# Antibody variants against yeast PHO85 cyclin-9

The target is the cyclin N-terminal domain of Saccharomyces cerevisiae PHO85 cyclin-9: EMIQFLATSTASIIKIRENNNPIQGCRPPDLSIFIKNVVIQSNVQTPTLMATSVYLNKLKSVIPKNVYGINTTRHRIFLGCLILAAKTLNDSSPWNKHWTTYTEGLLRIREVNTIERELLEYLNWDVR

The starting antibody Fv, numbered sequentially along each chain: VH: EVQLVESGGGLVQPGGSLRLSCAASGFNSSRYPMNWVRQAPGKGLEWVGEIEIKLQGYTTHYAESVKGRFTISRDDSKNSLYLQMNSLKTEDTAVYYCARDLGSNRLLYSKKNDDAPWGQGTTVTVSS VL: DIVMTQTPLSLSVTPGQPASISCKSSQSLLENDAYLFLNWVLQKPGQSPQRLIYENSRRVSGVPDRFSGSGSGTDFTLKISRVEAEDVGVYYCMQSLENITFGQGTKLEIK

In silico complex, binder last:
Amino acid sequence: EMIQFLATSTASIIKIRENNNPIQGCRPPDLSIFIKNVVIQSNVQTPTLMATSVYLNKLKSVIPKNVYGINTTRHRIFLGCLILAAKTLNDSSPWNKHWTTYTEGLLRIREVNTIERELLEYLNWDVR
Amino acid sequence: EVQLVESGGGLVQPGGSLRLSCAASGFNSSRYPMNWVRQAPGKGLEWVGEIEIKLQGYTTHYAESVKGRFTISRDDSKNSLYLQMNSLKTEDTAVYYCARDLGSNRLLYSKKNDDAPWGQGTTVTVSS
Amino acid sequence: DIVMTQTPLSLSVTPGQPASISCKSSQSLLENDAYLFLNWVLQKPGQSPQRLIYENSRRVSGVPDRFSGSGSGTDFTLKISRVEAEDVGVYYCMQSLENITFGQGTKLEIK
């Protein structure tokens, strides 16, 4: 129920441009499955998930309505919001290399770091 | 206006040490990974290393040619980047540039890149 | 380390003619159906380097549309549709997937 709510909220943020011929790329997992796996592996608690949904709502209001993401943009948005929520609420949250492993090979450490910085920029570095 | 200014270059003997500085102005450098790149006389560009932001643990990465001898640091309160160079070799002779966020990739969705100019460089000569 | 190999290393072009610079990486730069980690950098004579192209094909703000980037897998190309005098300099491909590495550079000159 929470997982599905987060998946729906994340999906509503951005449209995805269909890629008809992905070259050598792997297909990302279903968004709700990805969210479930990351939440389980990270062992975050309900307050962190609630903060994640707040960040998702803030992003929805600032991302232009006429832009498109790629096949993994929704996964990236969710992960970044979850990481920021975890770091904001918990001084002992996992390092980004651990968050990277929770994606089960979908994202590299440099990508996770970049996602985090991009989201901070969109949130005007205000993550309270 | 966005500006990066390197300083601290000079002539040093092999085995010596030198500390370079890069002063940022017109933007908050604490929000960006920062890089050092060098260019030996008559040669191409060579990345030296980078330092991530505080939220990412100030993690550093180095080119193999300088690993163990060079240390990148930053002082966010002074909007400044540093390169400590130890055990200098003649092949370290180069113009050293600082640059903001060379990995300028947008992973969430397509967005116009407002790239920052590199600094003008500071010259390090390692010679007997 | 990912090695970036450029060809040619030097290119002499008549003004108004096209130019093409090739860059090959030692391993695929494909991540998540995209080539987000390939860049092109220009260093004009006597100047600091400046980025022209990021994410394989996107022009930095202010870069003329005669510059275009393309490629896939390990093979990437920078094209200049009509070379102008101000285009002289050394062009580098740069990857940022694993650390950062530059190609050797391609010096563009006007005939």
């Amino acid at each position: 129920e929470m997982i599905q709510f987060l998946a729906t909220s994340t999906a509503s943020i951005i449209k995805i441009r269909e890629n008809n011929n992905p070259i050598q790329g792997c297909r990302p997992p279903d968004l709700s499955i990805f969210i479930k796996n990351v939440v389980i592996q990270s062992n975050v608690q309900t307050p962190t998930l609630m903060a994640t949904s707040v960040y998702l709502n803030k992003l929805k209001s600032v991302i232009p309505k006429n832009v498109y993401g790629i096949n993994t943009t929704r996964h990236r948005i969710f992960l970044g919001c979850l990481i920021l929520a975890a770091k904001t609420l918990n001084d002992s949250s996992p390092w980004n290399k651990h968050w990277t492993t929770y994606t089960e090979g979908l994202l590299r450490i440099r990508e996770v770091n970049t996602i985090e910085r991009e989201l901070l920029e969109y949130l005007n570095w205000d993550v309270r | 206006e966005v500006q990066l200014v390197e300083s601290g270059g000079g002539l040093v003997q092999p085995g010596g040490s030198l500390r370079l500085s890069c002063a940022a102005s017109g933007f908050n450098s604490s929000r960006y990974p920062m890089n050092w790149v060098r260019q030996a006389p008559g040669k191409g560009l060579e990345w030296v290393g980078e330092i991530e932001i505080k939220l990412q643990g100030y993690t550093t990465h180095y080119a193999e040619s300088v690993k163990g001898r060079f240390t990148i640091s930053r002082d966010d309160s002074k909007n400044s980047l540093y390169l400590q160079m130890n055990s200098l070799k003649t092949e370290d002779t180069a113009v050293y540039y600082c640059a903001r966020d060379l990995g300028s990739n947008r992973l969430l969705y397509s967005k116009k890149n407002d790239d920052a100019p590199w600094g003008q460089g500071t010259t390090v000569t390692v010679s007997s | 380390d990912i090695v970036m190999t450029q060809t040619p290393l030097s290119l002499s072009v008549t003004p108004g003619q096209p130019a093409s610079i090739s860059c090959k990486s030692s391993q695929s730069l494909l991540e998540n159906d995209a080539y987000l980690f390939l860049n092109w950098v220009l260093q004009k004579p006597g100047q600091s380097p400046q980025r022209l192209i990021y994410e394989n094909s996107r022009r930095v703000s202010g870069v003329p549309d005669r510059f275009s980037g393309s490629g896939s897998g390990t093979d990437f190309t920078l094209k200049i549709s009509r070379v102008e005098a101000e285009d002289v300099g050394v062009y580098y491909c740069m990857q940022s997937l694993e650390n950062i590495t530059f190609g050797q550079g391609t010096k563009l000159e006007i005939k």

All structures and outcomes here are computed predictions, not laboratory measurements.

## Mutant 1

What happens with serine in place of VL Asp33, glycine in place of VL Ala34 and aspartate in place of VL Glu98?

Predicted binding is unchanged, so the start remains the running best. In CDR-L1, position 33 trades a hydrogen bond to target Asn71 for bonds to target Thr72, Arg76 and Glu111. The shorter VL Asp98 loses the salt bridge to target Arg108, perhaps offsetting that gain.

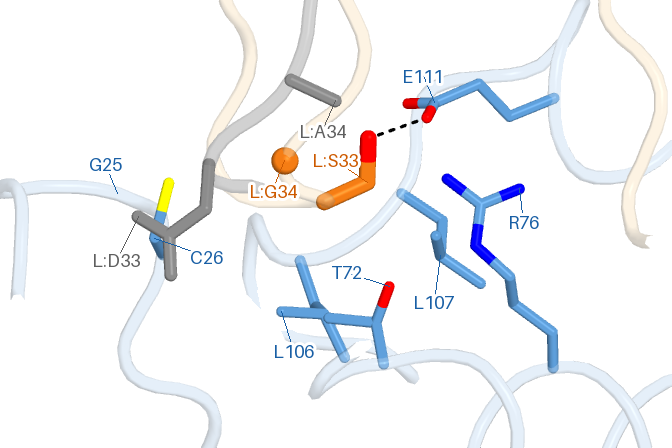
The VL Ser33 and Gly34 swaps near target Thr72, Arg76 and Glu111, with the old binder overlaid on the new pose: old side chains gray, new ones orange, target blue. These views use one predicted model apiece and draw its polar contacts as dashes; the text counts only contacts that most of the models share.

## Mutant 2

How does the design fare with arginine in place of VH Leu55, serine in place of VH Gly103 and leucine in place of VL Asn56?

Predicted binding is improved, and all three swaps enter the running best. In CDR-H2, Arg55 keeps leucine's contacts with target Lys87 and Glu116, adds a salt bridge to that glutamate and reaches target Leu120. A long, positively tipped side chain suits this partly greasy, partly acidic patch. VH Ser103 only grazes the target and VL Leu56 makes no lasting contact, so arginine is the likeliest contributor, though it is not tested alone.

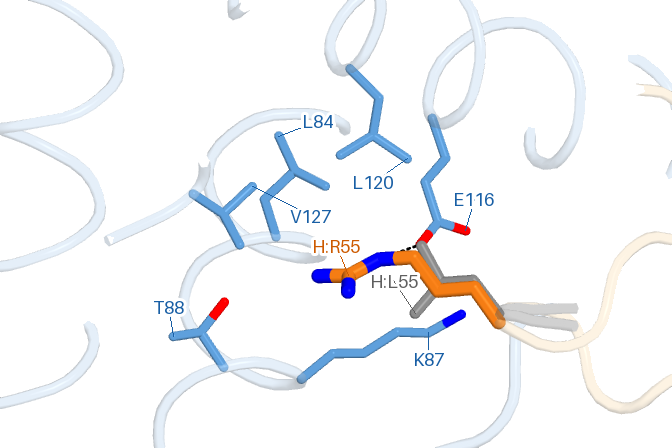
Arginine in place of VH Leu55, beside target Lys87, Glu116 and Leu120.

## Mutant 3

What follows from valine in place of VH Leu107, threonine in place of VH Ser110 and aspartate in place of VL Glu98?

Predicted binding holds level, and the swaps are set aside. In CDR-H3, Val107 still rests against target Ile115, Glu118 and Leu119, exchanging target Arg76 for Ile77 and Tyr122. A smaller hydrophobic residue appears tolerable here. VH Thr110 only skims the surface, and VL Asp98 keeps glutamate's contacts.

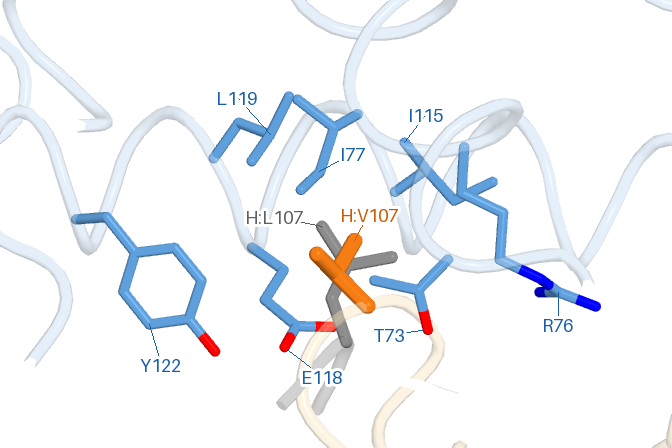
Valine in place of VH Leu107, among target Ile77, Ile115 and Leu119.

## Mutant 4

What is the effect of histidine in place of VH Gln56 and asparagine in place of VH Arg106?

The pair leaves predicted binding unchanged and is not kept. VH Gln56 hydrogen-bonds to target Asn113, Glu116 and Arg117. In a shifted pose, histidine lies against these residues and bonds to target Asn96 and Glu116, apparently a workable polar substitute. VH Asn106 makes a backbone hydrogen bond to target Glu118, which arginine only brushes.

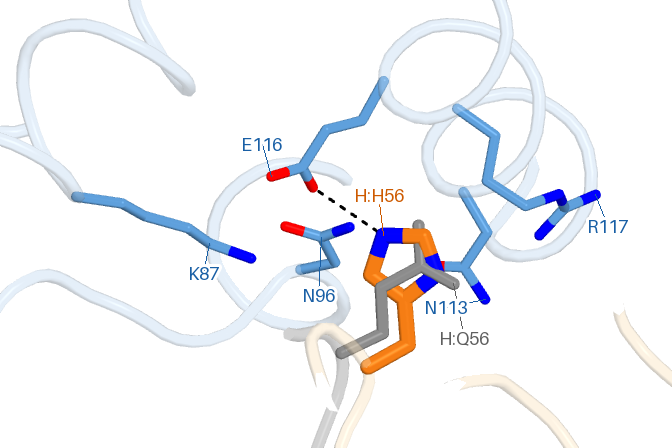
Histidine in place of VH Gln56, near target Asn96, Asn113 and Glu116.

## Mutant 5

What about lysine in place of VL Arg58 and aspartate in place of VL Glu98?

Predicted binding is about the same, so the running best stands. VL position 58, in CDR-L2, has no stable target contact with either residue. In CDR-L3, Asp98 retains the backbone hydrogen bond to target Arg110 but loses the salt bridge to target Arg108, suggesting that this bridge is dispensable here.

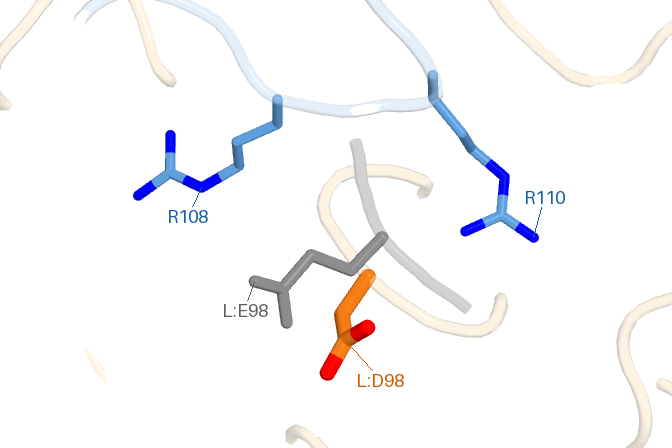
Aspartate in place of VL Glu98, with target Arg108 and Arg110.

## Mutant 6

What comes of isoleucine in place of VH Leu108 and glycine in place of VL Ala34?

Predicted binding is slightly improved, and both swaps carry forward. In CDR-H3, Leu108 touches target Ile63 and Tyr122. Isoleucine settles against target Arg76, Ile77, Glu118, Leu119 and Tyr122, with a backbone hydrogen bond to the glutamate. Its branching may fit this helical surface better, although VL Gly34, which brushes target Ile23, could also contribute.

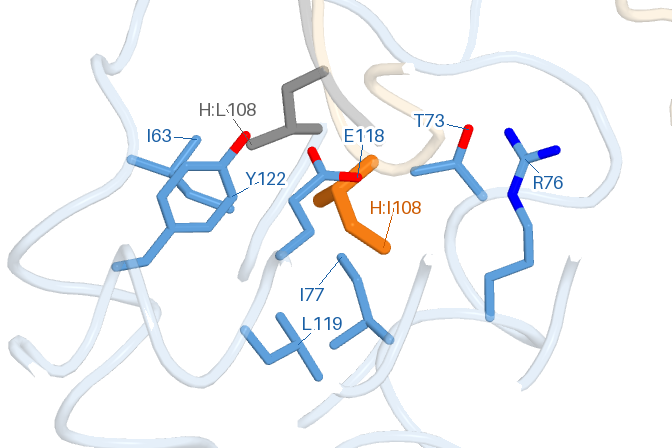
Isoleucine in place of VH Leu108, among target Ile77, Leu119 and Tyr122.

## Mutant 7

How do glycine in place of VL Glu31, serine in place of VL Asp33 and aspartate in place of VL Glu98 perform?

Predicted binding stays level, and none is adopted. VL Gly31 sheds both a salt bridge to target Arg108 and a like-charge encounter with target Glu111. VL Ser33 exchanges a salt bridge to target Arg76 for hydrogen bonds to target Thr72, Leu106 and Glu111, while VL Asp98 loses the bridge to target Arg108. Gains and losses may cancel.

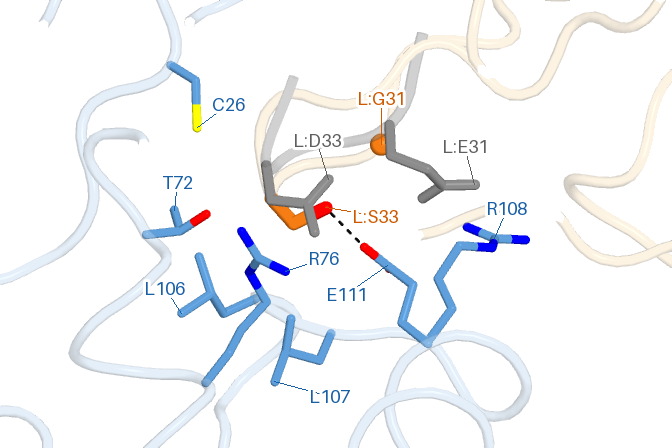
The VL Gly31 and Ser33 swaps, near target Thr72, Arg108 and Glu111.

## Mutant 8

What results from lysine in place of VH Arg106, isoleucine in place of VL Asp33 and glutamate in place of VL Leu97?

With predicted binding unchanged, the running best stays. VH Lys106 preserves the salt bridge to target Glu121. VL Ile33 gives up the bridge to target Arg76 for nonpolar contact with target Pro22 and Ile23. VL Glu97 pairs with target Arg108 as VL Glu98 lets go, so that interaction seems merely to move.

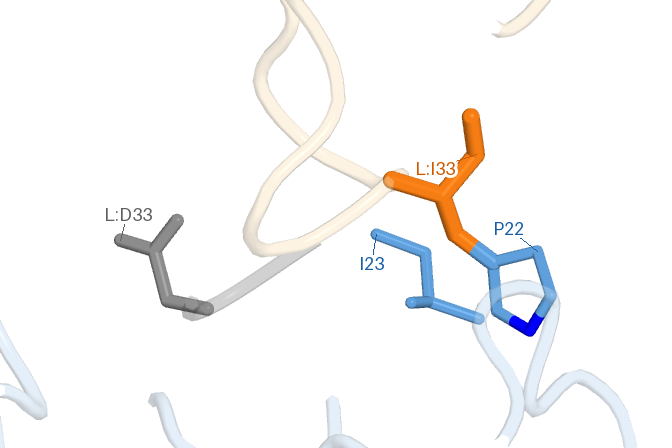
Isoleucine in place of VL Asp33, by target Pro22 and Ile23, with the old binder overlaid on the new pose.

## Mutant 9

What happens with threonine in place of VH Arg55, phenylalanine in place of VH Gly57 and valine in place of VL Asp33?

Predicted binding is reduced, and the mutant is dropped. VH Thr55 hydrogen-bonds to target Glu116 but forms no salt bridge and misses target Leu120. VL Val33 touches target Arg76 without pairing with its charge. These losses plausibly outweigh the new packing of VH Phe57 against target Trp95.

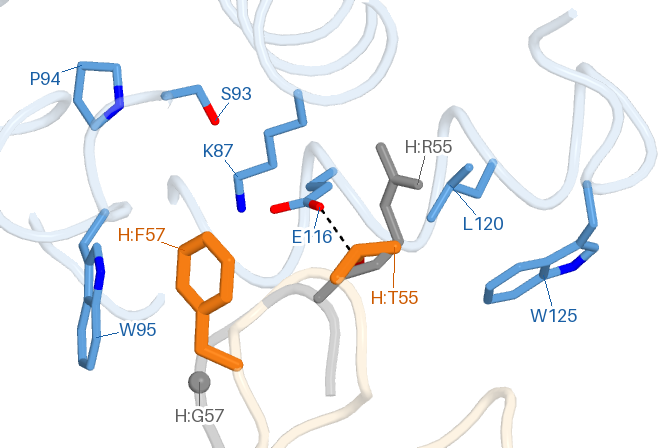
The VH Thr55 and Phe57 swaps, near target Trp95, Glu116 and Leu120.

## Mutant 10

How does the design respond to histidine in place of VH Arg55, isoleucine in place of VL Leu30 and aspartate in place of VL Glu31?

These swaps reduce predicted binding and are discarded. VH His55 reaches target Leu120 but offers target Glu116 a hydrogen bond instead of a salt bridge. VL Asp31 loses target Arg108 while staying near the like charge of target Glu111, and VL Ile30 adds contact with target Gln24. Poorer charge pairing may be responsible, though the pose also shifts.

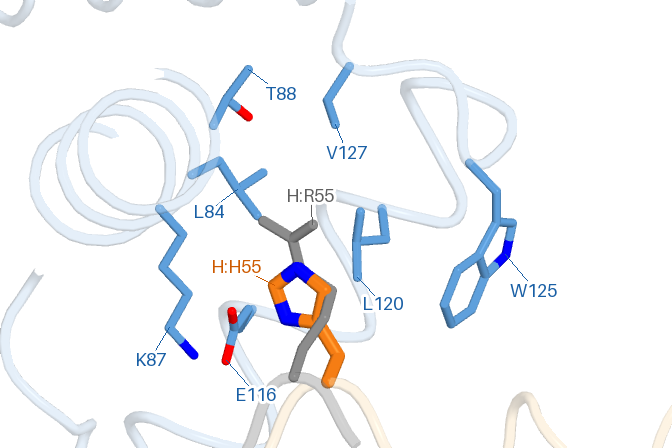
Histidine in place of VH Arg55, beside target Lys87, Glu116 and Leu120.

## Mutant 11

What about asparagine in place of VH Gly57, aspartate in place of VH Lys111 and serine in place of VL Asp33?

Predicted binding is essentially unaltered, and nothing carries forward. In a shifted pose, VH Asn57 leans on target Trp95, and VL Ser33 replaces a salt bridge with hydrogen bonds to target Thr72, Arg76 and Glu111. VH Lys111 has only glancing contacts beforehand, which may explain why reversing its charge is tolerated.

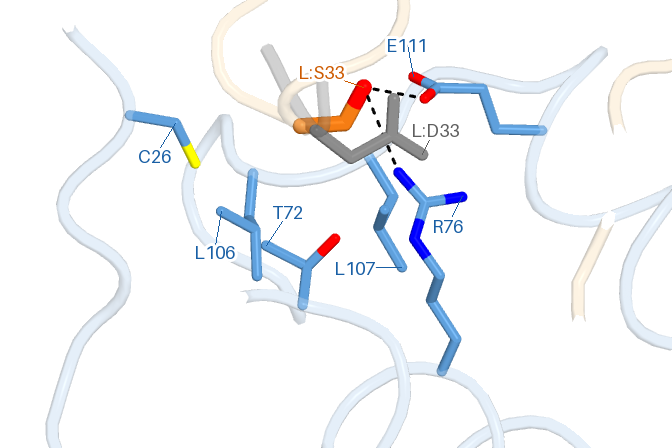
Serine in place of VL Asp33, near target Thr72, Arg76 and Glu111.

## Mutant 12

What follows from asparagine in place of VH Gln56, glycine in place of VL Asn32 and aspartate in place of VL Asn99?

The result is reduced predicted binding, so the running best stands. VH Asn56, one carbon shorter than glutamine, bonds to target Asn96 but loses the hydrogen bonds to target Asn113, Glu116 and Arg117. That may cost more than VL Asp99 gains by pairing with target Arg110. VL position 32 stays peripheral.

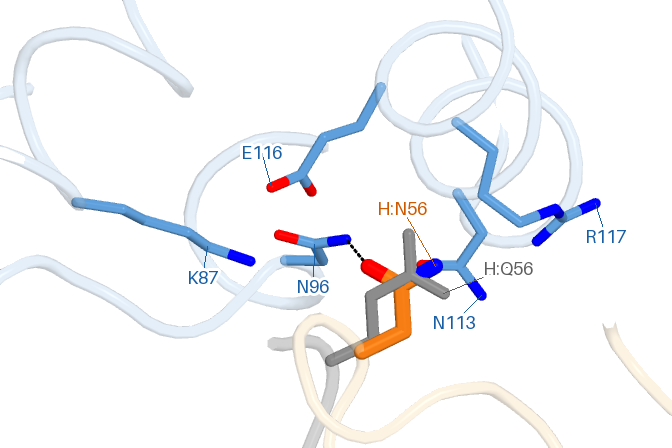
Asparagine in place of VH Gln56, near target Asn96, Glu116 and Arg117.

## Mutant 13

What is the effect of glutamine in place of VH Asp101, tyrosine in place of VH Asn105 and glutamine in place of VL Glu31?

Predicted binding is reduced, and the swaps are left behind. The neutral glutamines forfeit salt bridges, from VH position 101 to target Arg117 and from VL position 31 to target Arg108. The pose moves, and new hydrogen bonds, including VH Tyr105 to target Arg76 and VL Gln31 to target Glu111, apparently fail to compensate.

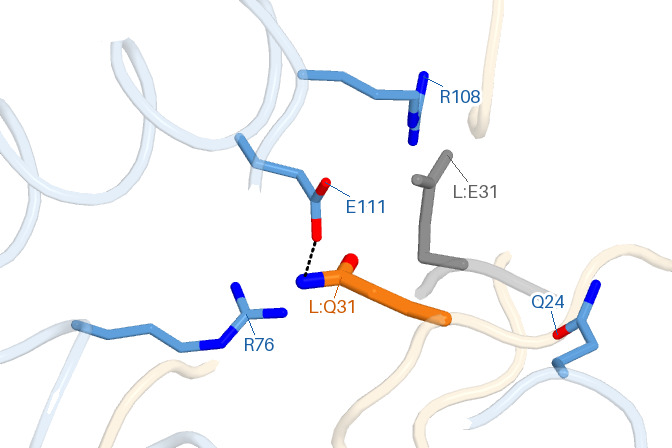
Glutamine in place of VL Glu31, with target Gln24, Arg108 and Glu111.

## Mutant 14

What comes of lysine in place of VH Arg31, valine in place of VL Leu30 and leucine in place of VL Asn99?

Together they reduce predicted binding and are not kept. In CDR-H1, Lys31 still meets target Trp125, but VH Ile53 loses that tryptophan. The smaller VL Val30 scarcely reaches target Ile23, while VL Leu99 gains a backbone hydrogen bond to target Arg110. Thinner packing is a possible cause, but the contacts do not settle it.

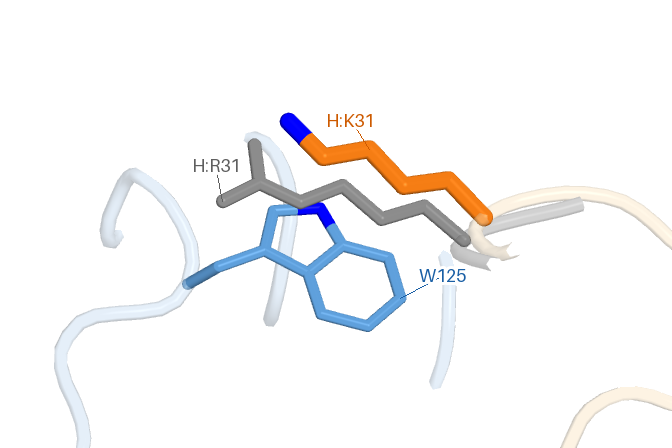
Lysine in place of VH Arg31, beside target Trp125.

## Mutant 15

How do alanine in place of VL Glu31, serine in place of VL Asp33 and aspartate in place of VL Glu98 perform?

Predicted binding is improved, making this the running best. VL Ala31 gives up a salt bridge to target Arg108 but removes the like charge near target Glu111. VL Ser33 trades the bridge to target Arg76 for hydrogen bonds to target Thr72, Leu106 and Glu111, and VL Asp98 stays paired with target Arg108.

Mutant 7 differs only by glycine at VL position 31, so alanine makes the difference in this combination. Being less flexible, it may steady the loop.

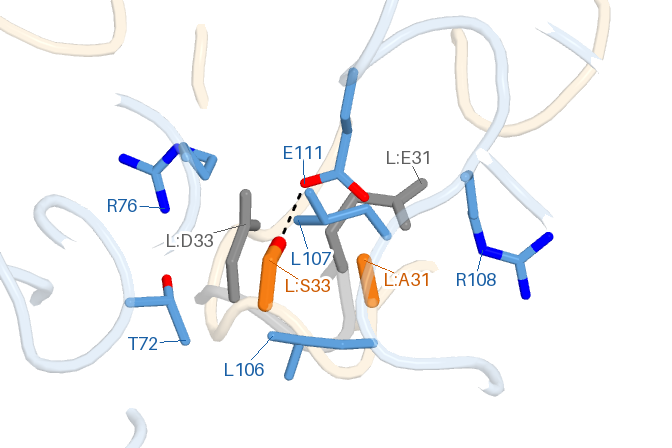
The VL Ala31 and Ser33 swaps, near target Thr72, Leu106 and Glu111.

## Mutant 16

What results from leucine in place of VH Gln56, serine in place of VL Leu30 and tyrosine in place of VL Asn99?

Predicted binding is probably reduced, and the running best stays. VH Leu56 still touches target Asn113, but its nonpolar side chain cannot reproduce glutamine's hydrogen bonds. VL Ser30 loses the packing against target Gln24. Either loss could outweigh the contact that VL Tyr99 makes with target Arg110.

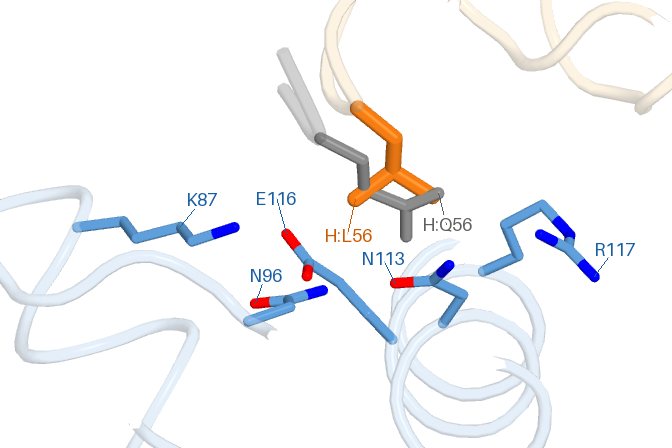
Leucine in place of VH Gln56, near target Asn113, Glu116 and Arg117.

## Mutant 17

What happens with histidine in place of VH Gln56, asparagine in place of VH Gly57 and glycine in place of VL Asn32?

Predicted binding is unchanged, and none is retained. VH Asn57 rests on target Trp95, while VL Gly32 loosens contact with target Gly105 and Leu106. As in mutant 4, VH His56 keeps a hydrogen bond to target Glu116. Asparagine and leucine at that position both lose it, which may help explain their mutants' poorer showing.

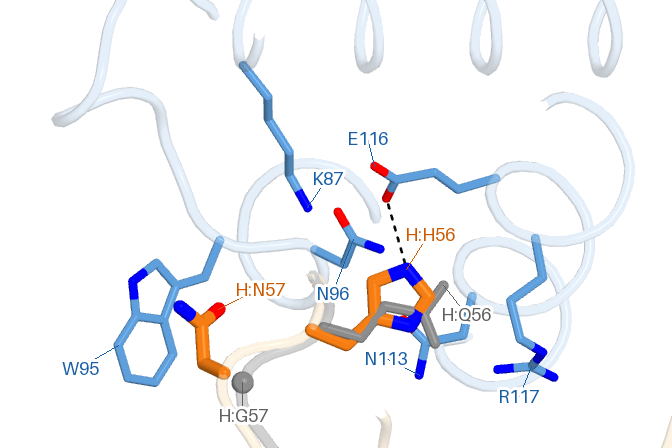
The VH His56 and Asn57 swaps, near target Trp95, Asn96 and Glu116.

## Mutant 18

How does the design fare with glutamate in place of VH Leu107, lysine in place of VL Ala31 and tyrosine in place of VL Phe37?

Predicted binding holds steady, as does the running best. VH Glu107 turns leucine's packing against target Arg76 into a salt bridge but sits close to target Glu111, so attraction and repulsion may balance. VL Lys31 lies along target Arg108, and VL Tyr37 adds a hydrogen bond to target Glu111.

## Mutant 19

What about methionine in place of VH Arg31, valine in place of VH Asn113 and tyrosine in place of VL Leu97?

The swaps leave predicted binding unchanged and are not adopted. VL Tyr97 adds hydrogen bonds to the existing packing against target Arg108. VH Met31 meets target Val127 instead of Trp125, and VH Val113 makes no lasting contact. Losses elsewhere, including the bridge from VH Asp101 to target Arg117, may absorb any gain.

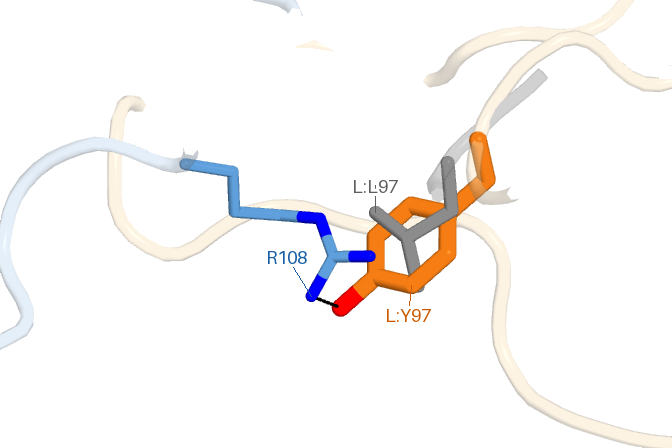
Tyrosine in place of VL Leu97, beside target Arg108.

## The overall best

Mutant 15 ranks highest, with a confidently modelled interface and predicted binding greatly improved over the start. It carries VH Arg55, Ser103 and Ile108, along with VL Ala31, Ser33, Gly34, Leu56 and Asp98.

Its sequence is: VH: EVQLVESGGGLVQPGGSLRLSCAASGFNSSRYPMNWVRQAPGKGLEWVGEIEIKRQGYTTHYAESVKGRFTISRDDSKNSLYLQMNSLKTEDTAVYYCARDLSSNRLIYSKKNDDAPWGQGTTVTVSS VL: DIVMTQTPLSLSVTPGQPASISCKSSQSLLANSGYLFLNWVLQKPGQSPQRLIYELSRRVSGVPDRFSGSGSGTDFTLKISRVEAEDVGVYYCMQSLDNITFGQGTKLEIK

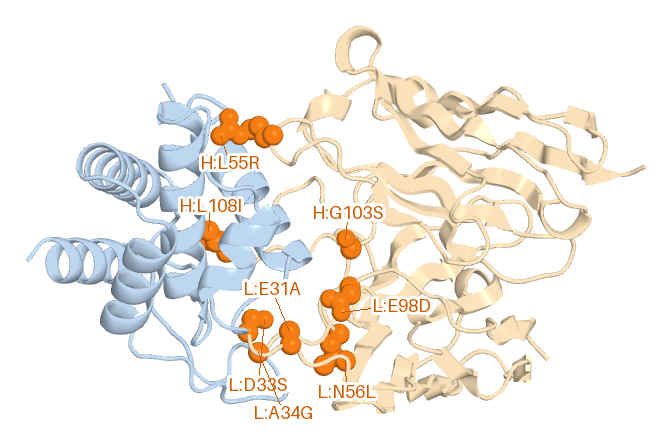
The whole final complex, with the target pale blue, the binder pale orange and side chains that differ from the start as orange spheres.

## What this target wants from a binder

In CDR-H2, the predictions favor a long, positive side chain at VH position 55, where arginine reaches target Glu116 and Leu120. At VH position 56 they favor a hydrogen-bond donor that reaches the same glutamate, either glutamine or histidine. In CDR-H3, VH Leu107 and Ile108 supply packing around target Arg76, Ile63 and Tyr122, plus backbone hydrogen bonds to target Glu118. VH position 107 also accepts valine or glutamate in the combinations tried.

In CDR-L1, the favored combination is small and neutral: alanine rather than glycine at VL position 31, with VL Ser33 bonding to target Glu111. Acidic residues sit opposite the target's arginines, with VH Glu50, VH Asp101 and VL Asp98 meeting target Arg110, Arg117 and Arg108, respectively.

The predictions disfavor mutants that remove the charge at VH position 55 or 101, put a shorter or nonpolar residue at VH position 56, or shrink VL Leu30. Each of those swaps comes bundled with others, so these cautions remain inferences.